A binder for this site on a SnoaL-like domain-containing protein from Bacillales faced a problem of mixed chemistry. Aromatic and aliphatic side chains from the target's helices, strands and loops lay among hydroxyls, amides and carboxylates, and covering such a surface means stripping water from polar and nonpolar groups alike. All structures and binding effects described here came from computation rather than experiment.

Target sequence: MVSKEIRDIIENYLEAYNSFETERMVELLDSDIKFRNISNGETTTETRGIQAFRELAEQSSTMFSSRRQTITDYSVINDKVEVGIDYEGILAVDFPNGLKSGDKLQLKGKTTFKINEGKISLIEDYS

Starting minibinder, 80 residues in four helices: SFLEEFFNKFLKQAAKRRGKKPTKEQVRRAKEILSMYERGEISWEEALRRASKVMGIEFELFKEVALETLDEAIRNLRGM

Co-folded model of the target and the binder:
Amino acid sequence: MVSKEIRDIIENYLEAYNSFETERMVELLDSDIKFRNISNGETTTETRGIQAFRELAEQSSTMFSSRRQTITDYSVINDKVEVGIDYEGILAVDFPNGLKSGDKLQLKGKTTFKINEGKISLIEDYS
Amino acid sequence: SFLEEFFNKFLKQAAKRRGKKPTKEQVRRAKEILSMYERGEISWEEALRRASKVMGIEFELFKEVALETLDEAIRNLRGM
Repeated sequence: MVSKEIRDIIENYLEAYNSFETERMVELLDSDIKFRNISNGETTTETRGIQAFRELAEQSSTMFSSRRQTITDYSVINDKVEVGIDYEGILAVDFPNGLKSGDKLQLKGKTTFKINEGKISLIEDYS
Repeated sequence: SFLEEFFNKFLKQAAKRRGKKPTKEQVRRAKEILSMYERGEISWEEALRRASKVMGIEFELFKEVALETLDEAIRNLRGM
């Protein structure tokens, strides 16, 4: 079972994400934060450190007019917390595949967190 | 940017699917053409037609890889 302290940290992070509050997200991160995006078992994006994370998060936020990650479950895997995610976002831009600004994107995913001394030190988004 | 990263991955995957290694100049020119789409200077279909010719890849294969790669890239936007 995941401790209340750890759940609170993760939930605060996702609430900041959902509210487009990038600096609140950054405040929850360890200075040596590692972020990875993993798609079909392959790392597709990786950042290290607050500055790189902030830059990526700001770029991504511009793609949506609203976004929400909702937690569906928690589990513990070794020294990491795995969180099930239902994702809903409204696009702010058009894409050449026919998706348009205002269209809804719905996905299911997982995010793995590692917490060290009250700060998030690893975020891995699985799709 | 999202589109710049998508362009890089798309061109790499198209070359791989075709089994042909493009020259650095072919890749650079193809990226320039795709960036014209990003700036609104040409349509996506026109960008694909021109870039496929530069890359020496048949248009229908090039277009198929673009659609597959873009769909994956869009689905991965949630975590950033």

Each candidate carried one or more substitutions in the binder and was compared with the running best, initially the starting design.

The first candidate, Y37V, replaced a helix 2 tyrosine that rested against P96 in a target loop. In terms of predicted binding, it was a large step backward from the running best. The variant could not be placed on the target with confidence. Valine is short and a poor helix former, so it may have both missed the proline and unsettled the helix.

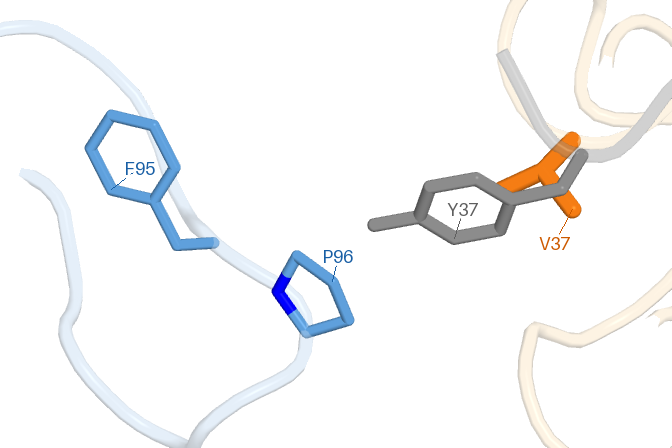
Y37V laid onto the earlier design's pose, with the old side chain in gray, the new one in orange and target residues F95 and P96 in blue. Throughout, dashed lines are the polar contacts of just the one model drawn; some don't hold up in repeat predictions, and the text doesn't count them.

W44I changed the helix 3 tryptophan that also lay against target P96. With W44I, the binder was predicted to grip the target far worse. No reliable pose emerged. Proline rings pack well on aromatic faces, and isoleucine probably could not stand in for the broad indole.

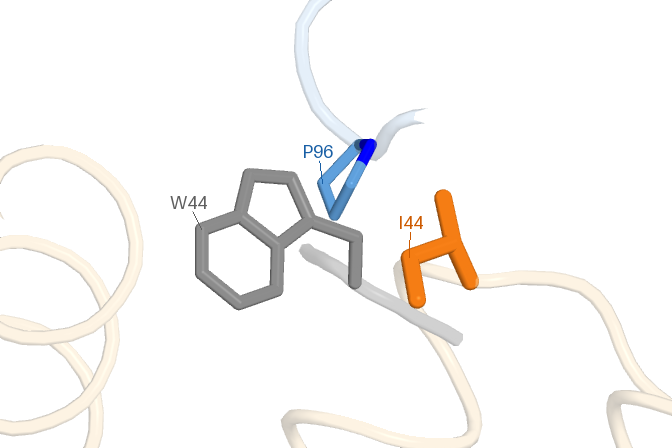
W44I beside target residue P96.

In helix 4, R75F exchanged an arginine that leaned on target L107. The modelled variant seemed to bind less strongly than the running best. Its placement was uncertain, and the old contact did not explain why a phenylalanine should be unwelcome beside a leucine.

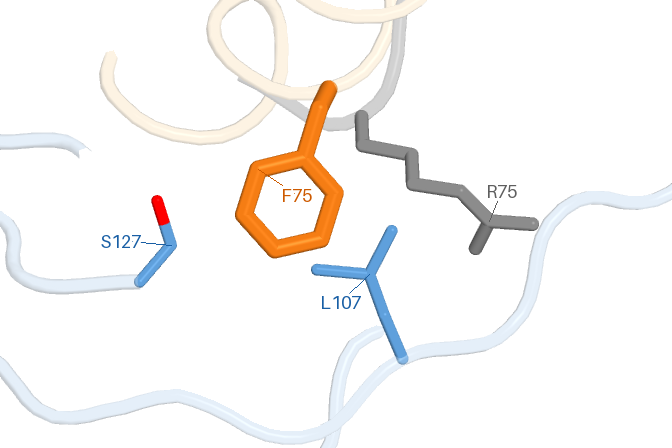
R75F with target residues L107 and S127.

M80E altered the binder's C-terminal methionine, which touched target F35 and L56. With M80E applied, computed binding was reduced. The glutamate stayed against L56 and made a backbone hydrogen bond to target S60, but no longer packed against F35. A carboxylate was likely a poor match for these nonpolar neighbors.

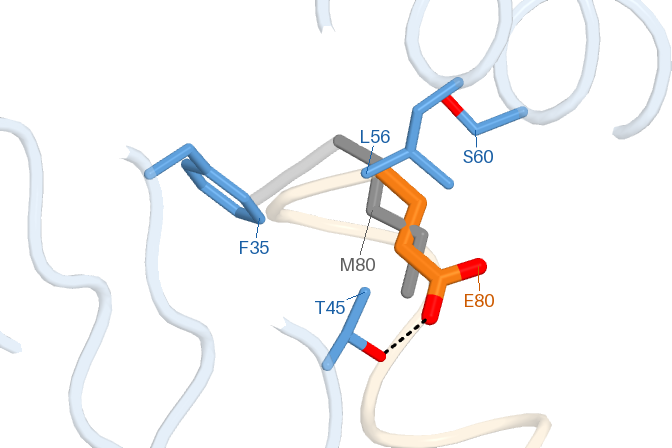
M80E among target residues F35, T45, L56 and S60.

L70K replaced the helix 4 leucine that sat against target loop residues F95, P96 and N97. For predicted binding, this was a step backward. No dependable complex was obtained, perhaps because lysine brought a charge to a spot where leucine had offered compact nonpolar packing.

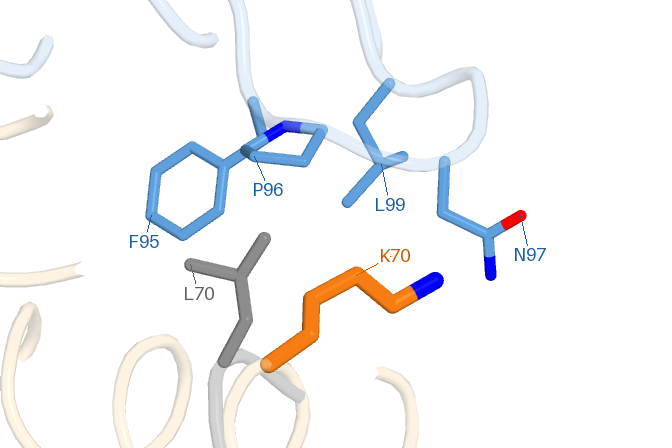
L70K next to target residues F95, P96, N97 and L99.

Y37M put methionine in place of the tyrosine on target P96. With this substitution, the binder was expected to grip the target worse. Its binding mode was unresolved. Methionine is long and hydrophobic, but a flexible chain presumably covered the proline less well than the tyrosine had.

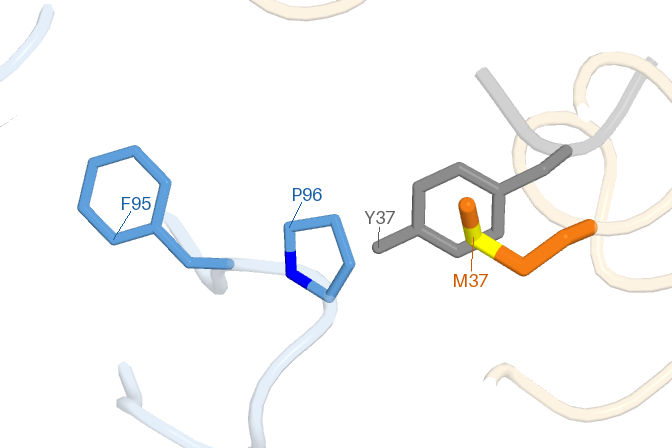
Y37M near target residues F95 and P96.

L77V shortened a helix 4 leucine in contact with target M63 and F64. The variant appeared, by prediction, to bind less strongly than the running best. Its contacts could not be assigned reliably. Valine may have fallen short of those side chains, and its branching next to the backbone suits a helix less well.

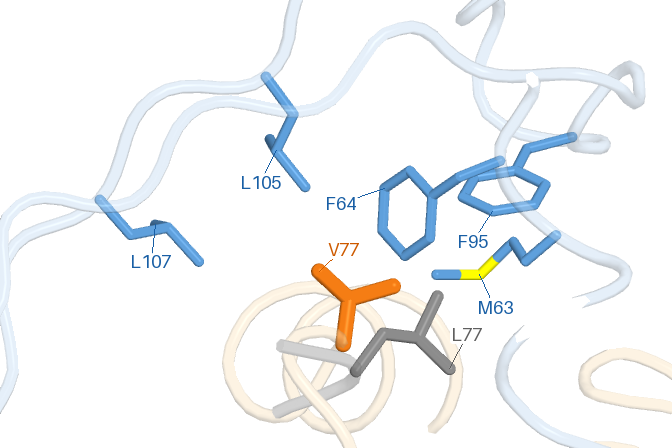
L77V with target residues M63, F64, F95, L105 and L107.

In helix 1, F2M replaced a phenylalanine that spanned target M63 and F95. With F2M applied, predicted binding was greatly reduced. The model gave no trustworthy arrangement of the two chains. A rigid ring may have been needed to bridge the target's helix and loop.

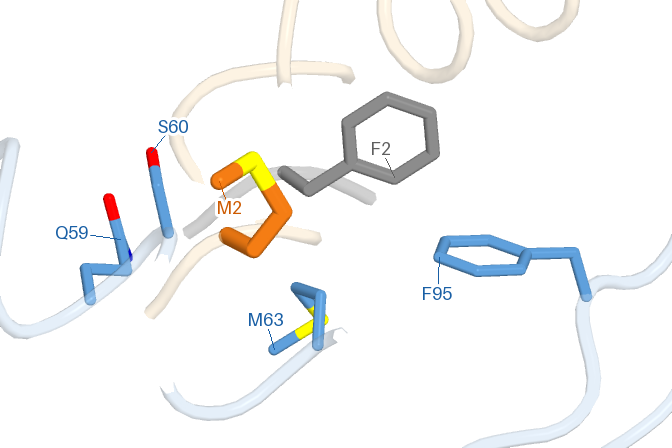
F2M with target residues Q59, S60, M63 and F95.

F2I+R78V changed that phenylalanine together with a helix 4 arginine. R78 had formed a salt bridge with target D125, packed against target Y87, and hydrogen-bonded to target Q69, T111 and the backbone of K110 and Y126, while its own backbone bonded to target Y17 and Q69. In terms of computed binding, the pair was a step backward. No pose was convincing, and the cost could not be divided between the two substitutions.

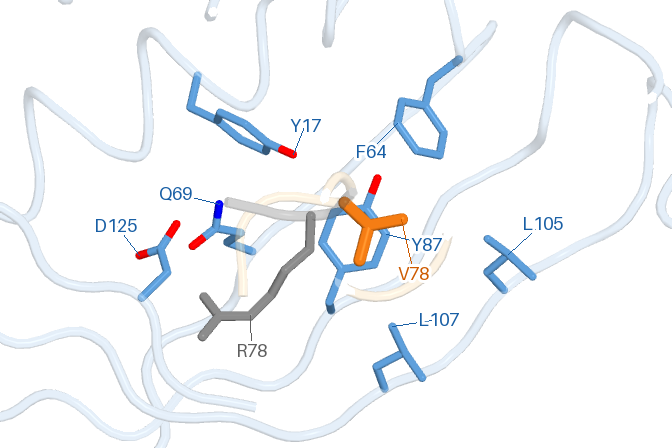
R78V among target residues including Y17, Q69, Y87 and D125.

L70T+I74V altered the leucine on target F95, P96 and N97 and the isoleucine a turn later, which touched target F95 and L105. With both changes, the binder was predicted to hold the target far less well. Its position remained undetermined. The smaller side chains probably left too little nonpolar bulk against F95, though neither was tested alone.

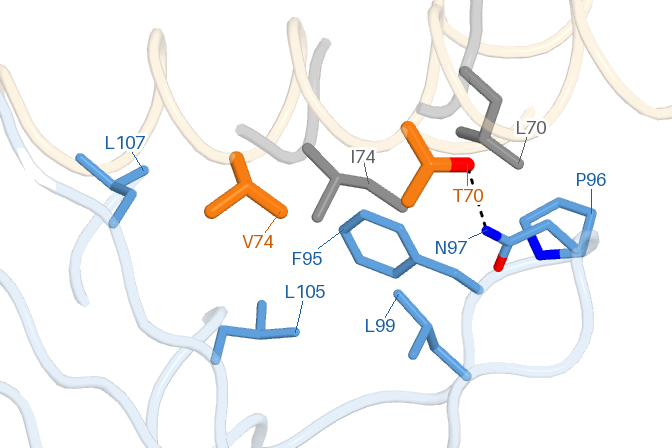
L70T+I74V facing target residues including F95, P96, N97 and L105.

L70Q+R75Y paired a glutamine at the same loop contact with a tyrosine in place of the arginine on target L107. This variant seemed, in the modelling, to bind much less strongly than the running best. No clear interface was found. The result resembled the earlier ones with a polar residue at binder position 70 or a ring at 75, so either change could have contributed.

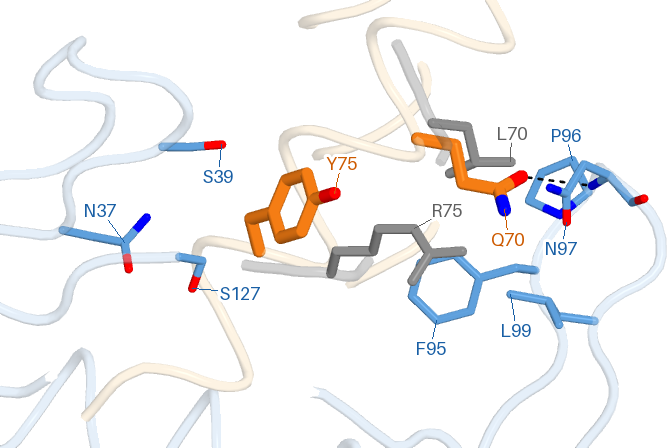
L70Q+R75Y with target residues including N37, S39, F95, N97 and S127.

F2G+L70I removed the side chain touching target M63 and F95 and swapped the leucine on the target loop for its isomer. With these applied, expected binding fell sharply. The complex could not be modelled with confidence. Losing the ring was a plausible cause, but the different branching of isoleucine may also have mattered.

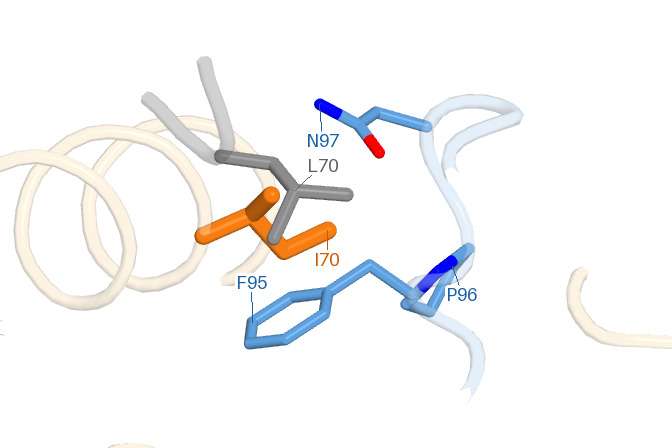
L70I against target residues F95, P96 and N97.

F2R+L70E placed charged residues at the same two positions, both of which had touched target F95. In predicted binding, it was a step down from the running best. R2 lay against target V93 and hydrogen-bonded to the backbone of target A92, while E70 packed against target F95 and N97 and hydrogen-bonded to the latter. Binder L3, F6 and W44 gained contacts with target F95, P96 and N97, respectively, and binder R75 left target L107. The new interactions apparently did not repay the loss of the original packing.

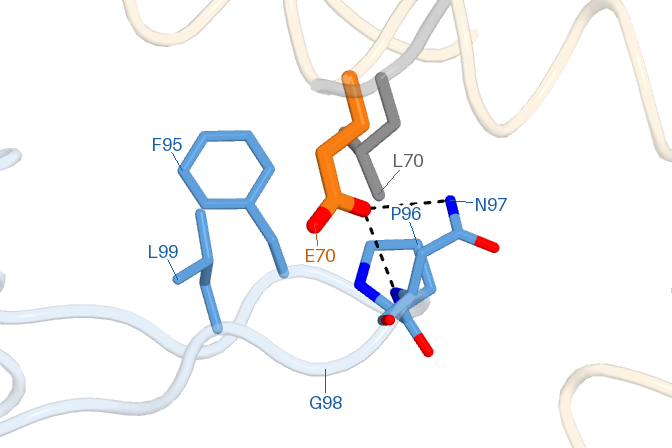
L70E beside target residues F95, P96, N97, G98 and L99.

Y37F removed only the hydroxyl from the tyrosine on target P96. With Y37F, the binder was computed to grip the target worse. No secure pose resulted. The hydroxyl therefore seemed to matter as well, although the tyrosine's packing contact did not explain why.

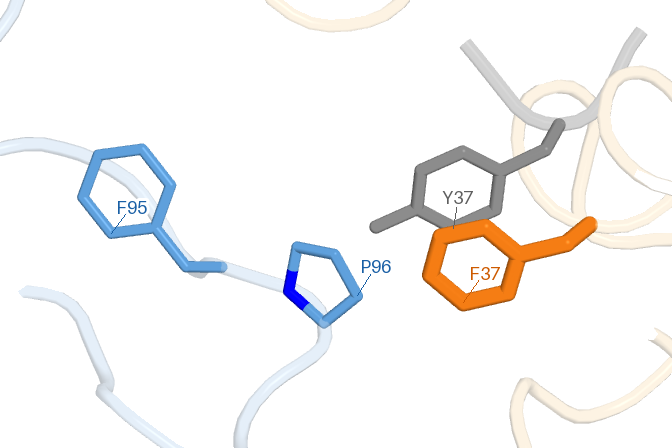
Y37F near target residues F95 and P96.

R78F replaced the arginine that held the salt bridge to target D125 and the surrounding hydrogen bonds. The variant was predicted to bind more strongly than the running best, and it was carried forward. F78 kept the backbone hydrogen bonds to target Y17 and Q69 and settled among target F64, Y87, E88, G89, L105 and L107, while binder I74 lost touch with L105. This largely nonpolar pocket probably rewarded a ring that filled it without the cost of burying a charge.

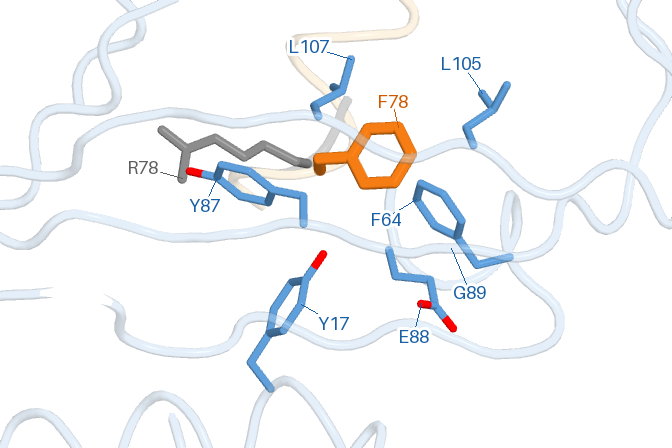
R78F among target residues Y17, F64, Y87, E88, G89, L105 and L107.

On the R78F background, L3W replaced a helix 1 leucine that only grazed target P96. With L3W applied, predicted binding was enhanced, and this became the running best. The tryptophan packed against target F95 and P96, and binder F2 gained a backbone hydrogen bond to target Q59. The larger indole likely covered loop surface that leucine could not reach.

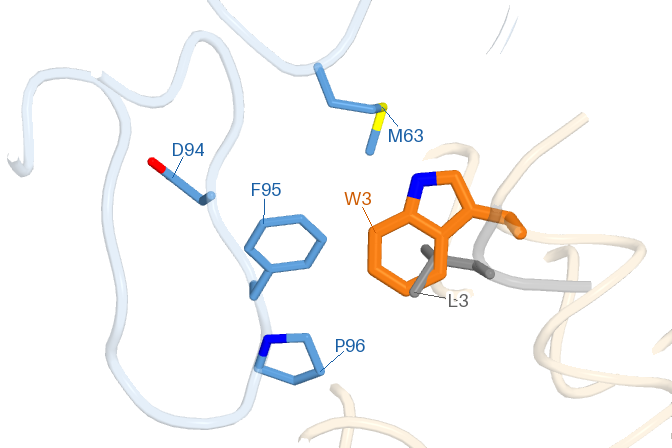
L3W with target residues M63, D94, F95 and P96.

L70Y+G79K changed the leucine on target F95, P96 and N97 and a helix 4 glycine that just brushed target F35, Q69, Y87 and D125. In terms of modelled binding, this was a large step backward. No credible pose was found. Either larger side chain could have crowded the interface, and their effects were not separated.

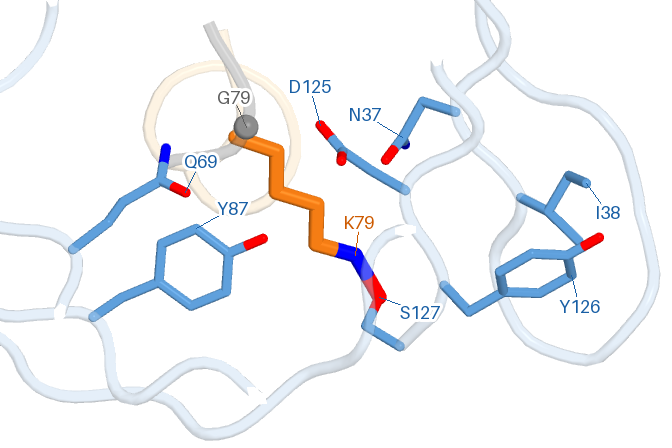
G79K with target residues including N37, Q69, Y87 and D125.

Y37L+W44L turned the helix 2 and helix 3 aromatics on target P96 into leucines. With this pair, the binder was predicted to grip the target far worse. L44 still packed against the proline, but L37 scarcely reached it. Binder W3 lost target F95, while binder K9 picked up target T44. As with the single substitutions at these positions, aliphatic side chains seemed unable to reproduce the fit around P96.

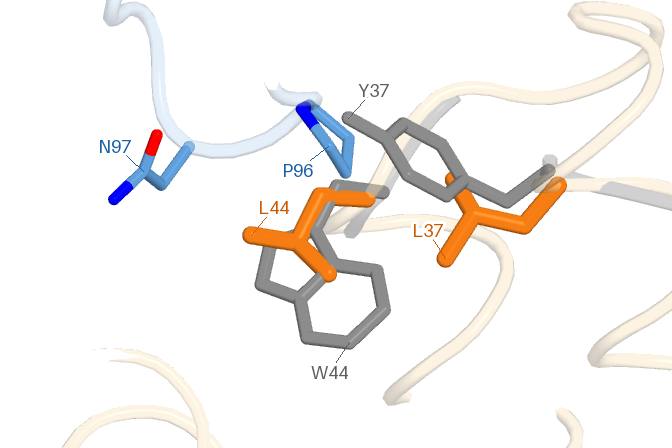
Y37L+W44L near target residues P96 and N97, with the old binder laid onto the new pose.

E5R+K9R altered two helix 1 residues at the fringe of the interface, where E5 lightly touched target L56 and Q59, and K9 skimmed target T44. The modelled variant appeared to bind more strongly than the running best, and both substitutions were kept. R5 packed against L56 and hydrogen-bonded to Q59, and R9 formed a salt bridge with target E42. Binder N76 gained hydrogen bonds to target S39 and S127, binder M80 traded target F53 and A57 for N37, and binder F2 lost its bond to Q59. The reach and charge of arginine plausibly suited this edge, though neither substitution could be credited alone.

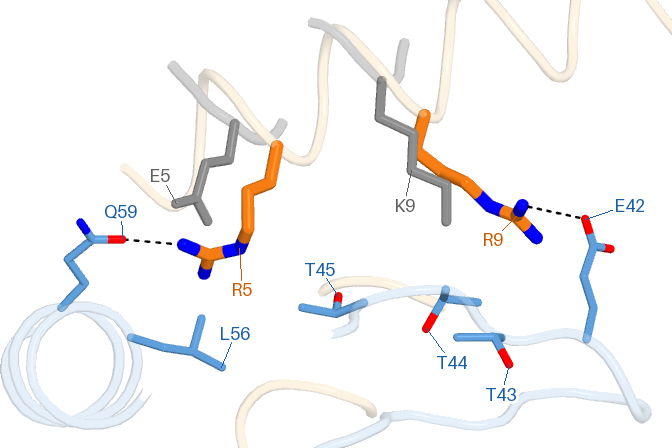
E5R+K9R with target residues E42, T43, T44, T45, L56 and Q59.

The best design overall was L3W+E5R+K9R+R78F, which had a confidently modelled interface and was predicted to bind far better than the start.

Final sequence: SFWERFFNRFLKQAAKRRGKKPTKEQVRRAKEILSMYERGEISWEEALRRASKVMGIEFELFKEVALETLDEAIRNLFGM

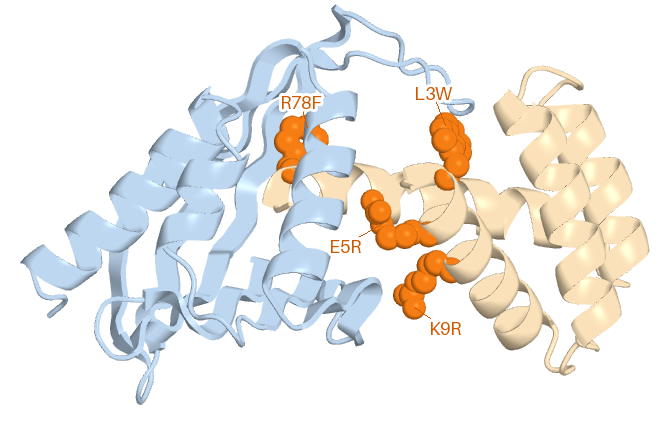
The whole final complex, with the target in pale blue, the binder in pale orange and the side chains that differ from the start as orange spheres.

Taken together, the predictions favored a binder that enclosed target F95 and P96 with large rings and a well-fitted leucine: F2, W3, Y37, W44 and L70. Every candidate that replaced F2, Y37, W44 or L70 fared worse, even one as conservative as Y37F. Toward the binder's C-terminus, they favored leucine at 77 against target M63 and F64, phenylalanine at 78 in the pocket lined by target F64, Y87, L105 and L107, and methionine at 80 against target F35 and L56. At position 78, an aromatic fit was preferred even over a salt bridge and its accompanying hydrogen bonds.

Polar side chains were favored around these nonpolar contacts, with binder R5 and R9, tested only as a pair, reaching target Q59 and E42, binder N76 bonding to target hydroxyls, and arginine preferred over phenylalanine at 75. The changes to avoid, by these predictions, were trading the rings around the target loop for aliphatic side chains, shortening binder L77, and putting a charge at binder position 70 or 80.